Q: What chemical problem does this site on the ClpX-type ZB domain-containing protein from Bacillota pose?

A: A binder must satisfy the backbone hydrogen-bonding groups of an exposed strand while fitting a mixed polar and nonpolar surface beside it. All structures and outcomes here are computed, not measured in a laboratory.

Q: The target sequence is: MSFCELCRKNDIQVHLTISENKTIHICMECNNNFTANYMGIELSSFQPGIYEFSGIRGKKHIFNVQRRVSPMGIGYEANEVTKDGSPGFTVAVMDGVDCDQQLLLEKLKTKVKKTIFKRYLKKSFSPYGGKTISIKDSEVTGRFEYNEDNDTPKLVIDGKEFTWEEFGRMLNSYEGFQFQLKIMDITEDIK

The starting minibinder is: MPRYKILKDNATVTIRREGGRTEIEFHFTVRPEDDPDPDEVLRMRWIFRELPNGEYDQRLEEL

Predicted complex (target, then binder):
Amino acid sequence: MSFCELCRKNDIQVHLTISENKTIHICMECNNNFTANYMGIELSSFQPGIYEFSGIRGKKHIFNVQRRVSPMGIGYEANEVTKDGSPGFTVAVMDGVDCDQQLLLEKLKTKVKKTIFKRYLKKSFSPYGGKTISIKDSEVTGRFEYNEDNDTPKLVIDGKEFTWEEFGRMLNSYEGFQFQLKIMDITEDIK
Amino acid sequence: MPRYKILKDNATVTIRREGGRTEIEFHFTVRPEDDPDPDEVLRMRWIFRELPNGEYDQRLEEL
């Protein structure tokens, strides 16, 4: 096992190279502290790692929460840890270097709660088509992920992965409707 | 390690994506916090890159 050269407790996540070609291998939080000190930013107390949220019907959702510090600002990212191999939910927030960091973390937690309590898709049965997936209320939110197999991204909706073909089939009932597509950074608020 | 304060003037960012991995290159200006000369600034490059093994490469250097 390779542990952070500074704290000796966490796994290595970052290979940090400083101007003199000196490279150290550190965890994300030690890298955050280095970056913040370099920029004159005081970081609030933050415990990275596993956070639990209760979702629909009391289902437990486990997220790995990390902080990111950069010249652009301070961010938090929550990535769901799933047991079934599904991609799960990803939630992120960011604000400027002078932001209220505790308020930003609470914004992340609120965004996670809203995200896991909303479903855009529903299962349906037809006598001739079997189980199908359809759009519940004419609205879909999701994210794009890299698809190593071809030149189109994967779609993640309700924490589940779909191809563009599968998504297109969900749209069959909307022939004759208008649509709008707005693509936003993962740290932006939807709606 | 000297401390710096970021100046927001002339900040630029370049984002590149290859093979599902993102590289961010940020050019920015800093002023040494402990230097009394207010006209002395440094132009910096910050690079943050995803690696194939799920780790990250970060470089911070003077331009």
């Amino acid at each position: 096992m390779s542990f952070c050269e500074l704290c000796r407790k966490n796994d290595i996540q970052v290979h940090l190279t400083i101007s003199e070609n000196k490279t150290i291998h550190i965890c994300m939080e030690c890298n955050n502290n280095f970056t913040a000190n370099y920029m004159g930013i005081e970081l609030s107390s933050f415990q990275p790692g596993i956070y639990e949220f209760s979702g629909i019907r009391g289902k437990k959702h486990i997220f790995n929460v990390q902080r990111r510090v950069s010249p652009m600002g301070i961010g938090y990212e929550a990535n769901e840890v799933t047991k079934d191999g599904s991609p799960g939910f990803t939630v992120a927030v960011m604000d400027g270097v002078d932001c209220d960091q505790q308020l930003l973390l609470e914004k992340l937690k609120t965004k996670v709660k809203k995200t896991i309590f909303k479903r855009y898709l529903k299962k349906s049965f037809s006598p001739y088509g079997g189980k199908t997936i359809s759009i519940k209320d004419s609205e879909v939110t999701g994210r794009f992920e890299y698809n190593e197999d071809n030149d189109t991204p994967k779609l993640v909706i309700d924490g589940k992965e779909f191809t563009w073909e599968e998504f297109g089939r969900m749209l069959n009932s909307y022939e004759g409707f208008q649509f709008q597509l707005k693509i936003m950074d993962i740290t932006e608020d939807i709606k | 390690m000297p401390r710096y304060k970021i100046l927001k003037d002339n900040a630029t960012v370049t984002i590149r994506r290859e093979g599902g991995r993102t590289e961010i290159e940020f050019h920015f200006t800093v002023r040494p916090e402990d230097d009394p000369d207010p006209d002395e600034v440094l132009r910096m490059r910050w690079i943050f890159r995803e690696l194939p093994n799920g780790e990250y490469d970060q470089r911070l250097e003077e331009l």

How do they meet?

A: Binder Y56, Q58 and L60 pair with the target's strand from Q13 to S19. Other binder strands cover target Y38, M39, P71 and M72. Every replacement is made in the binder, on the best design so far.

Q: Binder Y4 rests against target Y38 and forms backbone hydrogen bonds with Y38 and G40. With Y4R, is the predicted binding stronger or weaker?

A: Neither; it is comparable. Arginine loses the G40 bond but keeps both contacts with Y38, so its long side chain may substitute for the ring. Y4 stays.

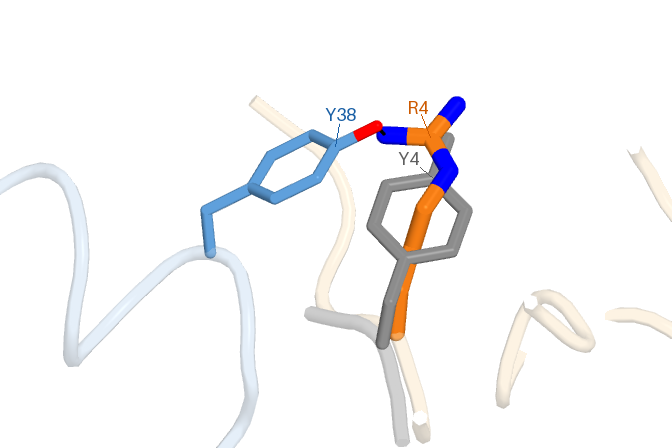
Y4R beside target Y38, with the old side chain gray, the new one orange and target residues blue. In every panel, a dashed line is a polar contact in that particular model; a bond that most other predictions lack is treated as absent in the text.

Q: Binder R59 lies against target T17 and hydrogen-bonds to N21. Does R59K weaken the predicted interaction?

A: No, it is essentially unaffected. Lysine keeps the T17 contact without the N21 bond, which therefore seems dispensable. R59 stays.

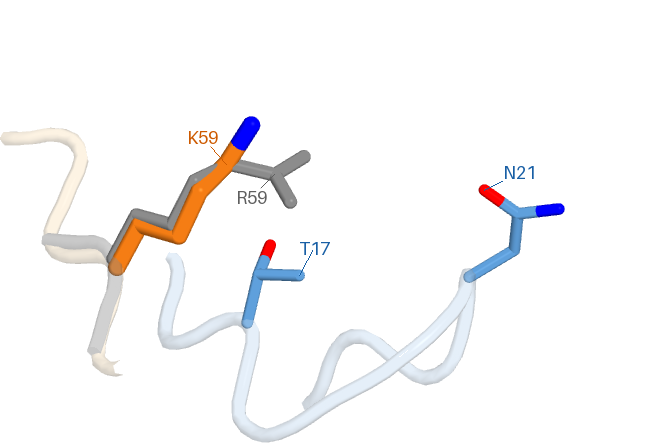
R59K with target T17 and N21.

Q: Binder loop residue R3 only grazes target N37 and Y38. Does R3I gain or lose predicted affinity?

A: Neither. Isoleucine makes no lasting contact, and there was probably little to lose. It is not adopted.

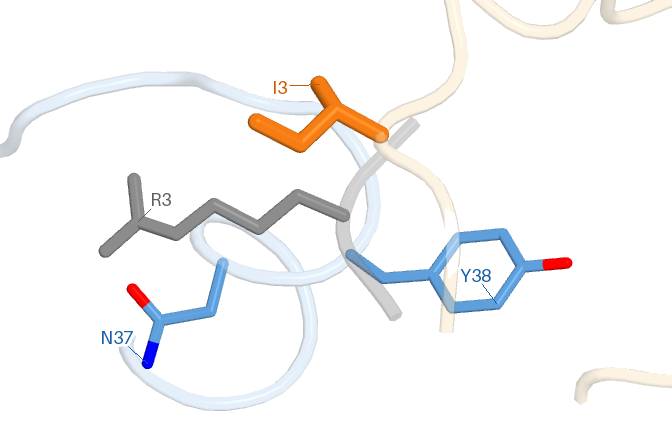
R3I near target N37 and Y38.

Q: Binder V13 skims target M72 and I24 rests on it, while Y56 touches M28 and hydrogen-bonds to R68. Would V13E/I24M/Y56V be preferred for engaging the target?

A: No; neither design is predicted to bind better, so nothing changes. E13 still skims M72, M24 loses it, and V56 retains only the backbone bonds to Q13 and H15. That pairing may matter more than the ring.

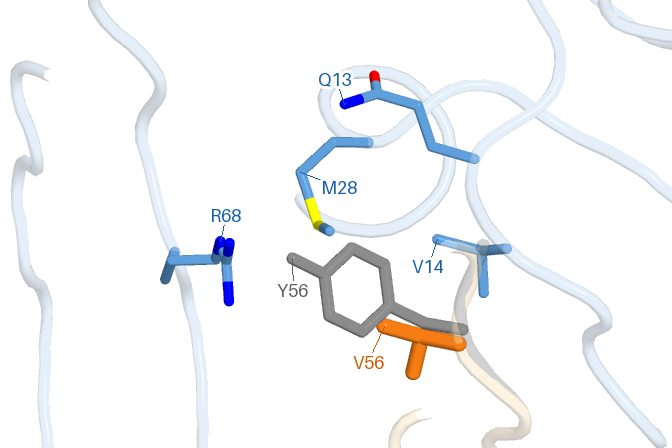
Y56V with target Q13, V14, M28 and R68.

Q: Binder H27 has no lasting target contact, and W46 sits against target S70 and P71. True or false: H27E/W46Y would favor binding.

A: True, in the prediction, and both are carried forward. Y46 reaches M72 as well as S70 and P71, while E27 stays off the target. The smaller ring may fit this loop better, though neither replacement is tried alone.

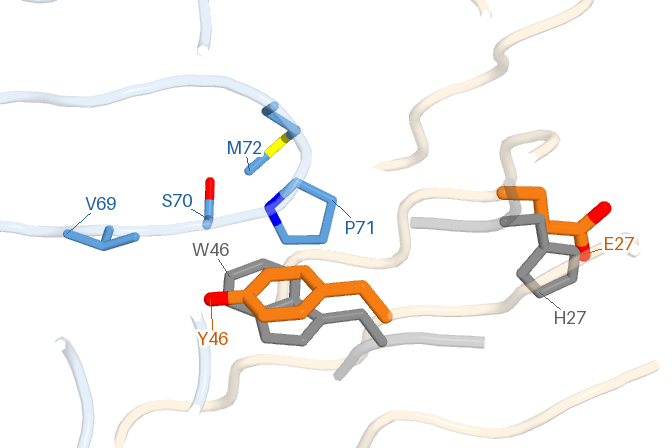
W46Y and H27E, with target V69, S70, P71 and M72.

Q: Binder Y56 still touches target M28 and bonds to R68. Would you call Y56F stronger or weaker?

A: Neither; predicted binding is comparable. Phenylalanine keeps the backbone pairing and M28 contact but lacks the hydroxyl, suggesting that the R68 bond adds little. This variant is set aside.

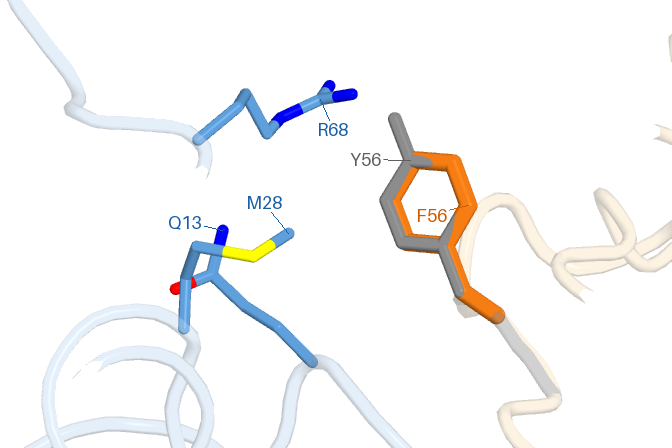
Y56F with target Q13, M28 and R68.

Q: Binder Q58 touches target L16 and hydrogen-bonds to N31 and T35, besides pairing with H15 and T17. Does Q58I weaken the interaction?

A: No, the modelled interaction tightens, and I58 is kept. It gives up the N31 and T35 bonds, preserves the pairing, and contacts V14 as well as L16. Isoleucine suits a strand, and burying it against nonpolar neighbors probably pays more than polar bonds that compete with water.

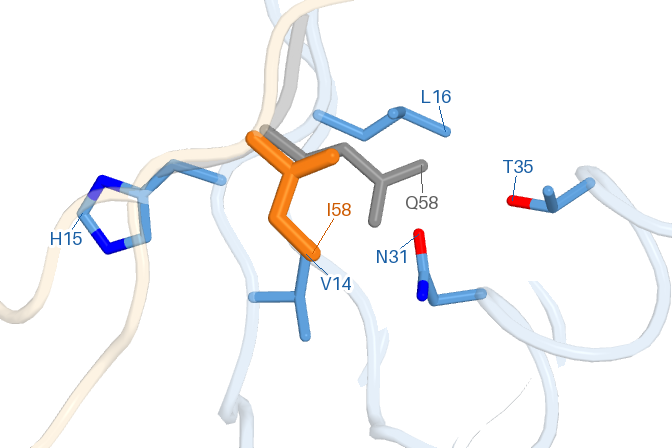
Q58I among target V14, H15, L16, N31 and T35.

Q: Binder P2 brushes target Y38, Y46 covers S70, P71 and M72, and L51 touches H15. Does P2A/Y46F/L51F gain or lose affinity?

A: It loses a great deal of predicted affinity and is dropped. A2 gains a backbone bond to N37, but F46 trades M72 for T35, and F51 leaves H15. Either loss could contribute, as could replacing the rigid proline; the effects cannot be separated.

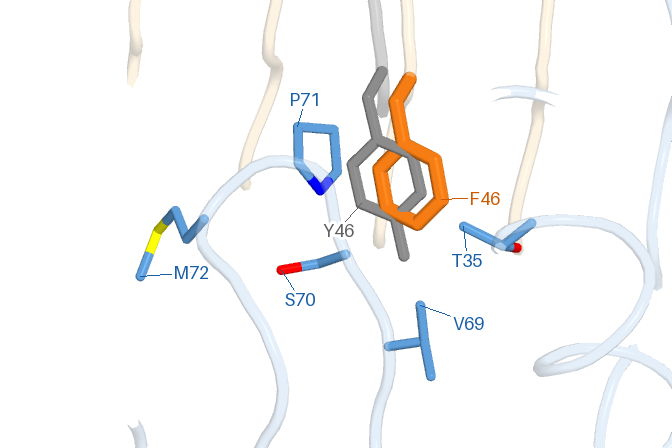
Y46F with target T35, V69, S70, P71 and M72.

Q: Binder K5 and E61 make only glancing contact with target M39 and S19, respectively. Would K5L/E61N be preferred to the best design so far?

A: No, they are predicted to bind about equally, and neither replacement is kept. L5 remains marginal, while N61 hydrogen-bonds to the S19 backbone. A bond at the strand's end may be too exposed to help.

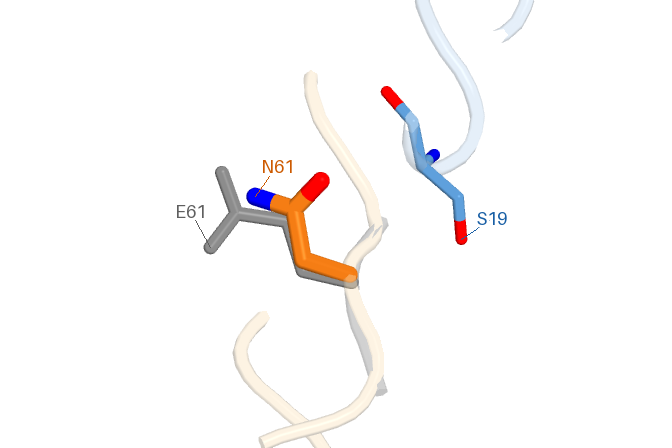
E61N beside target S19.

Q: Binder V13 now has no lasting contact, Y56 meets target M28 and R68, and L60 touches Y38 while pairing with T17 and S19. True or false: V13M/Y56F/L60I would favor binding.

A: True, as modelled, and all three are carried forward. M13 reaches M72, F56 lies against M28 and R68, and I60 adds M39 to its contacts. Since Y56F alone was neutral, the extra nonpolar contact at 13 or 60 is the likelier cause.

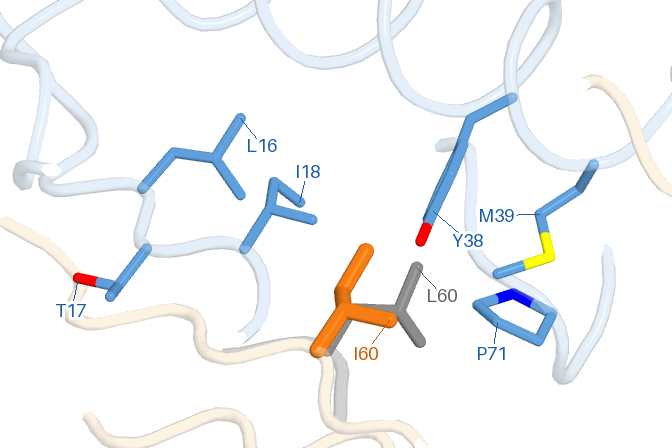
L60I among target L16, T17, I18, Y38, M39 and P71.

Q: Binder G19 and D57 lightly touch target Y146 and H15, respectively, and F26 covers P71 and M72. Is G19K/F26G/D57V stronger or weaker?

A: Neither; the prediction is comparable, and it is not adopted. K19 settles against Y146, V57 remains marginal, and G26 only brushes M72. Binder I24, M44 and L51 lose contacts, while gains include a salt bridge from binder R17 to target D185. These shifts might offset one another.

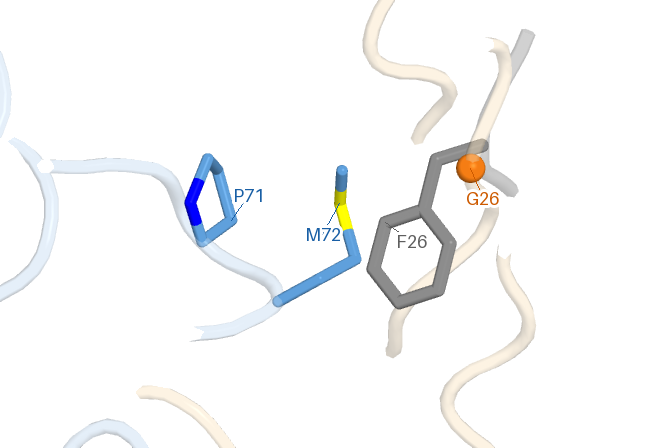
F26G with target P71 and M72.

Q: Does G19K/D57V, changing those same lightly touching residues but leaving F26, weaken the interaction?

A: No, the predicted interaction is essentially unchanged, and the pair is set aside. The Y146 contact and D185 salt bridge reappear without evident benefit. Since the outcome is similar with or without F26, its ring seems dispensable here, although folding is a separate concern.

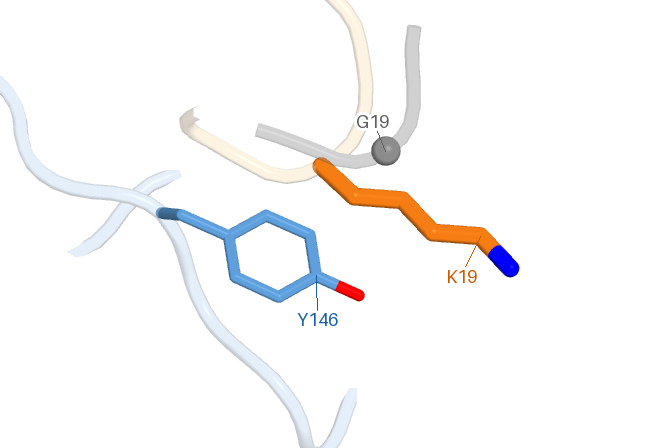
G19K beside target Y146.

Q: Binder I6 contacts target M39 and P71, E33 has no lasting contact, and R59 touches T17. Does I6V/E33M/R59T gain or lose affinity?

A: Neither; predicted affinity is conserved, and none is kept. V6 holds both contacts, M33 stays clear, and T59 only skims T17. A smaller branched side chain apparently suffices at 6.

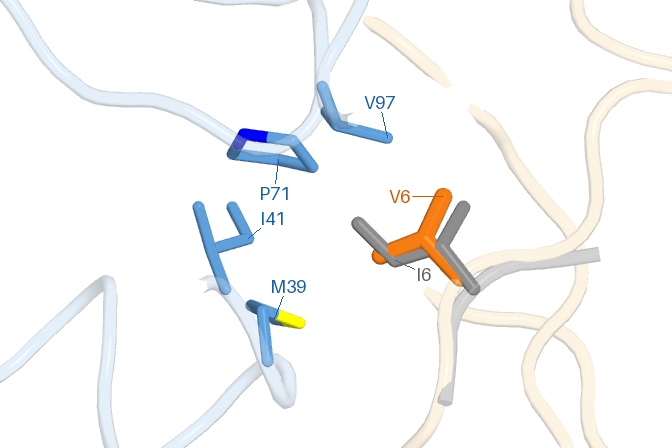
I6V with target M39, I41, P71 and V97.

Q: Binder M1 rests on target F34 and Y38, V30 grazes M39, and E55 touches I12 and Q13 and hydrogen-bonds to H15. Would M1F/V30P/E55L be preferred?

A: No, the best design so far is predicted to bind far better and stays. F1 keeps only Y38, P30 loses contact, and L55 keeps only Q13. Binder Y4 also loses its Y38 packing and G40 bond, and binder K8 its salt bridge to target D98. Proline lacks a backbone NH and may distort its strand, but any of the three could be responsible.

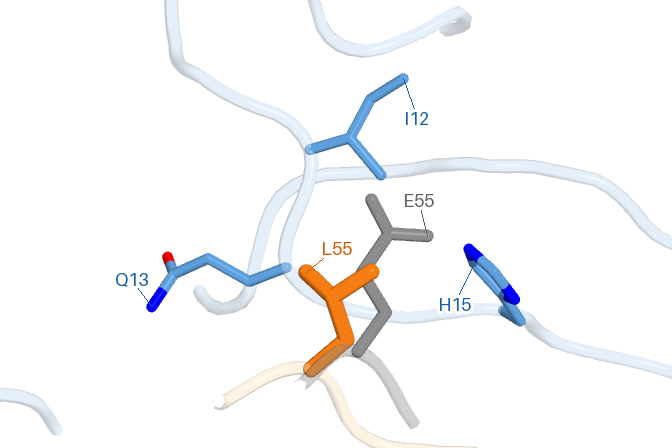
E55L with target I12, Q13 and H15.

Q: Binder Y4 still holds target Y38 and G40, and F26 covers P71 and M72. True or false: Y4E/F26L would favor binding.

A: False; it is predicted to disfavor binding greatly and is discarded. E4 loses both backbone bonds and the Y38 packing, and L26 keeps only P71. Binder I6, K8 and Y46 also lose contacts. Because glycine was tolerated at 26, suspicion falls on Y4E: a short, negative side chain may fail against Y38 where tyrosine and arginine manage. It is not tested alone, however.

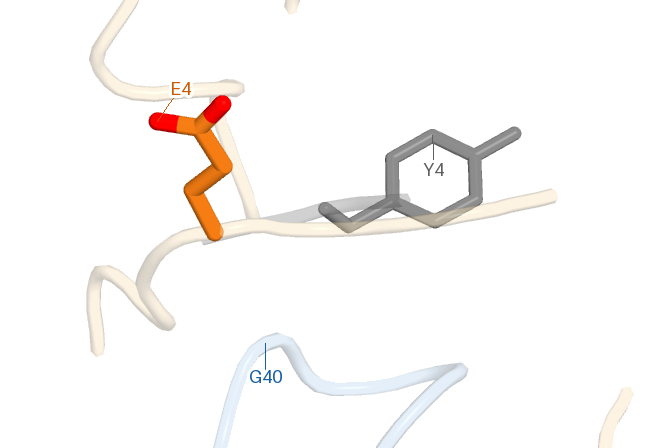
Y4E near target G40, with the old binder laid onto the new pose.

Q: Binder R3 skims target N37, Y38 and G40, K5 skims M39, and D57 skims H15. Is R3N/K5M/D57Y stronger or weaker?

A: Weaker in the prediction, so it is dropped. All three new residues remain peripheral, while binder L51 loses target H15 and binder E55 packs against it. The same exchange occurs in neutral variants, so the contacts do not explain the decline.

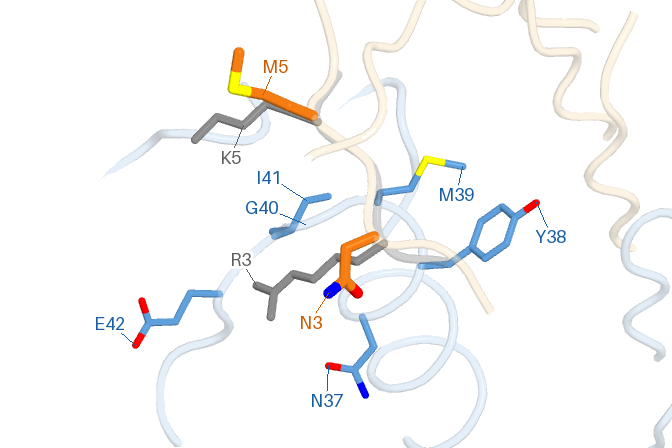
R3N and K5M beside target N37, Y38, M39, G40, I41 and E42.

Q: Which design is best overall?

A: The one carrying V13M/H27E/W46Y/Y56F/Q58I/L60I. It is predicted to bind far better than the start, with a confidently modelled interface.

Its sequence is: MPRYKILKDNATMTIRREGGRTEIEFEFTVRPEDDPDPDEVLRMRYIFRELPNGEFDIRIEEL

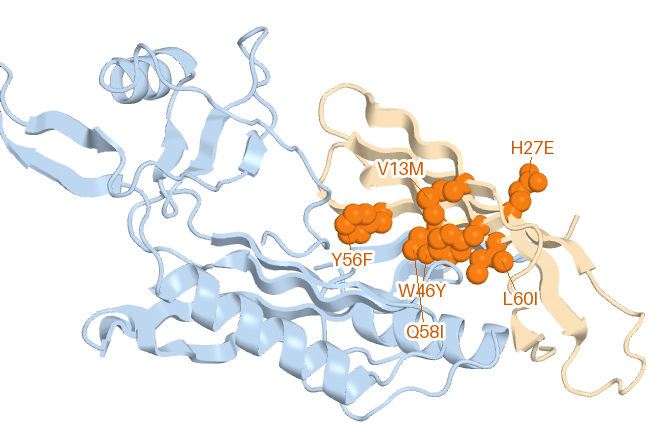
The final complex, with the target pale blue, the binder pale orange and side chains that differ from the start as orange spheres.

Q: What does this target want from a binder?

A: The predictions favor a strand paired with target Q13 to S19 through binder positions 56, 58 and 60, with nonpolar side chains alongside. The clearest case is isoleucine at 58, against target V14 and L16. Isoleucine at 60, against Y38 and M39, and methionine at 13 and tyrosine at 46, both reaching M72, are favored as parts of combinations. Position 56 accepts tyrosine, phenylalanine or valine, and position 6 isoleucine or valine.

They also favor a side chain at binder position 4 that can lie along target Y38, and keeping M1, L51 and E55 in contact. Glutamate at 4, proline at 30 and phenylalanine at 46 or 51 are best avoided, though each is implicated only alongside other replacements. Added hydrogen bonds and salt bridges at the rim bring no predicted gain.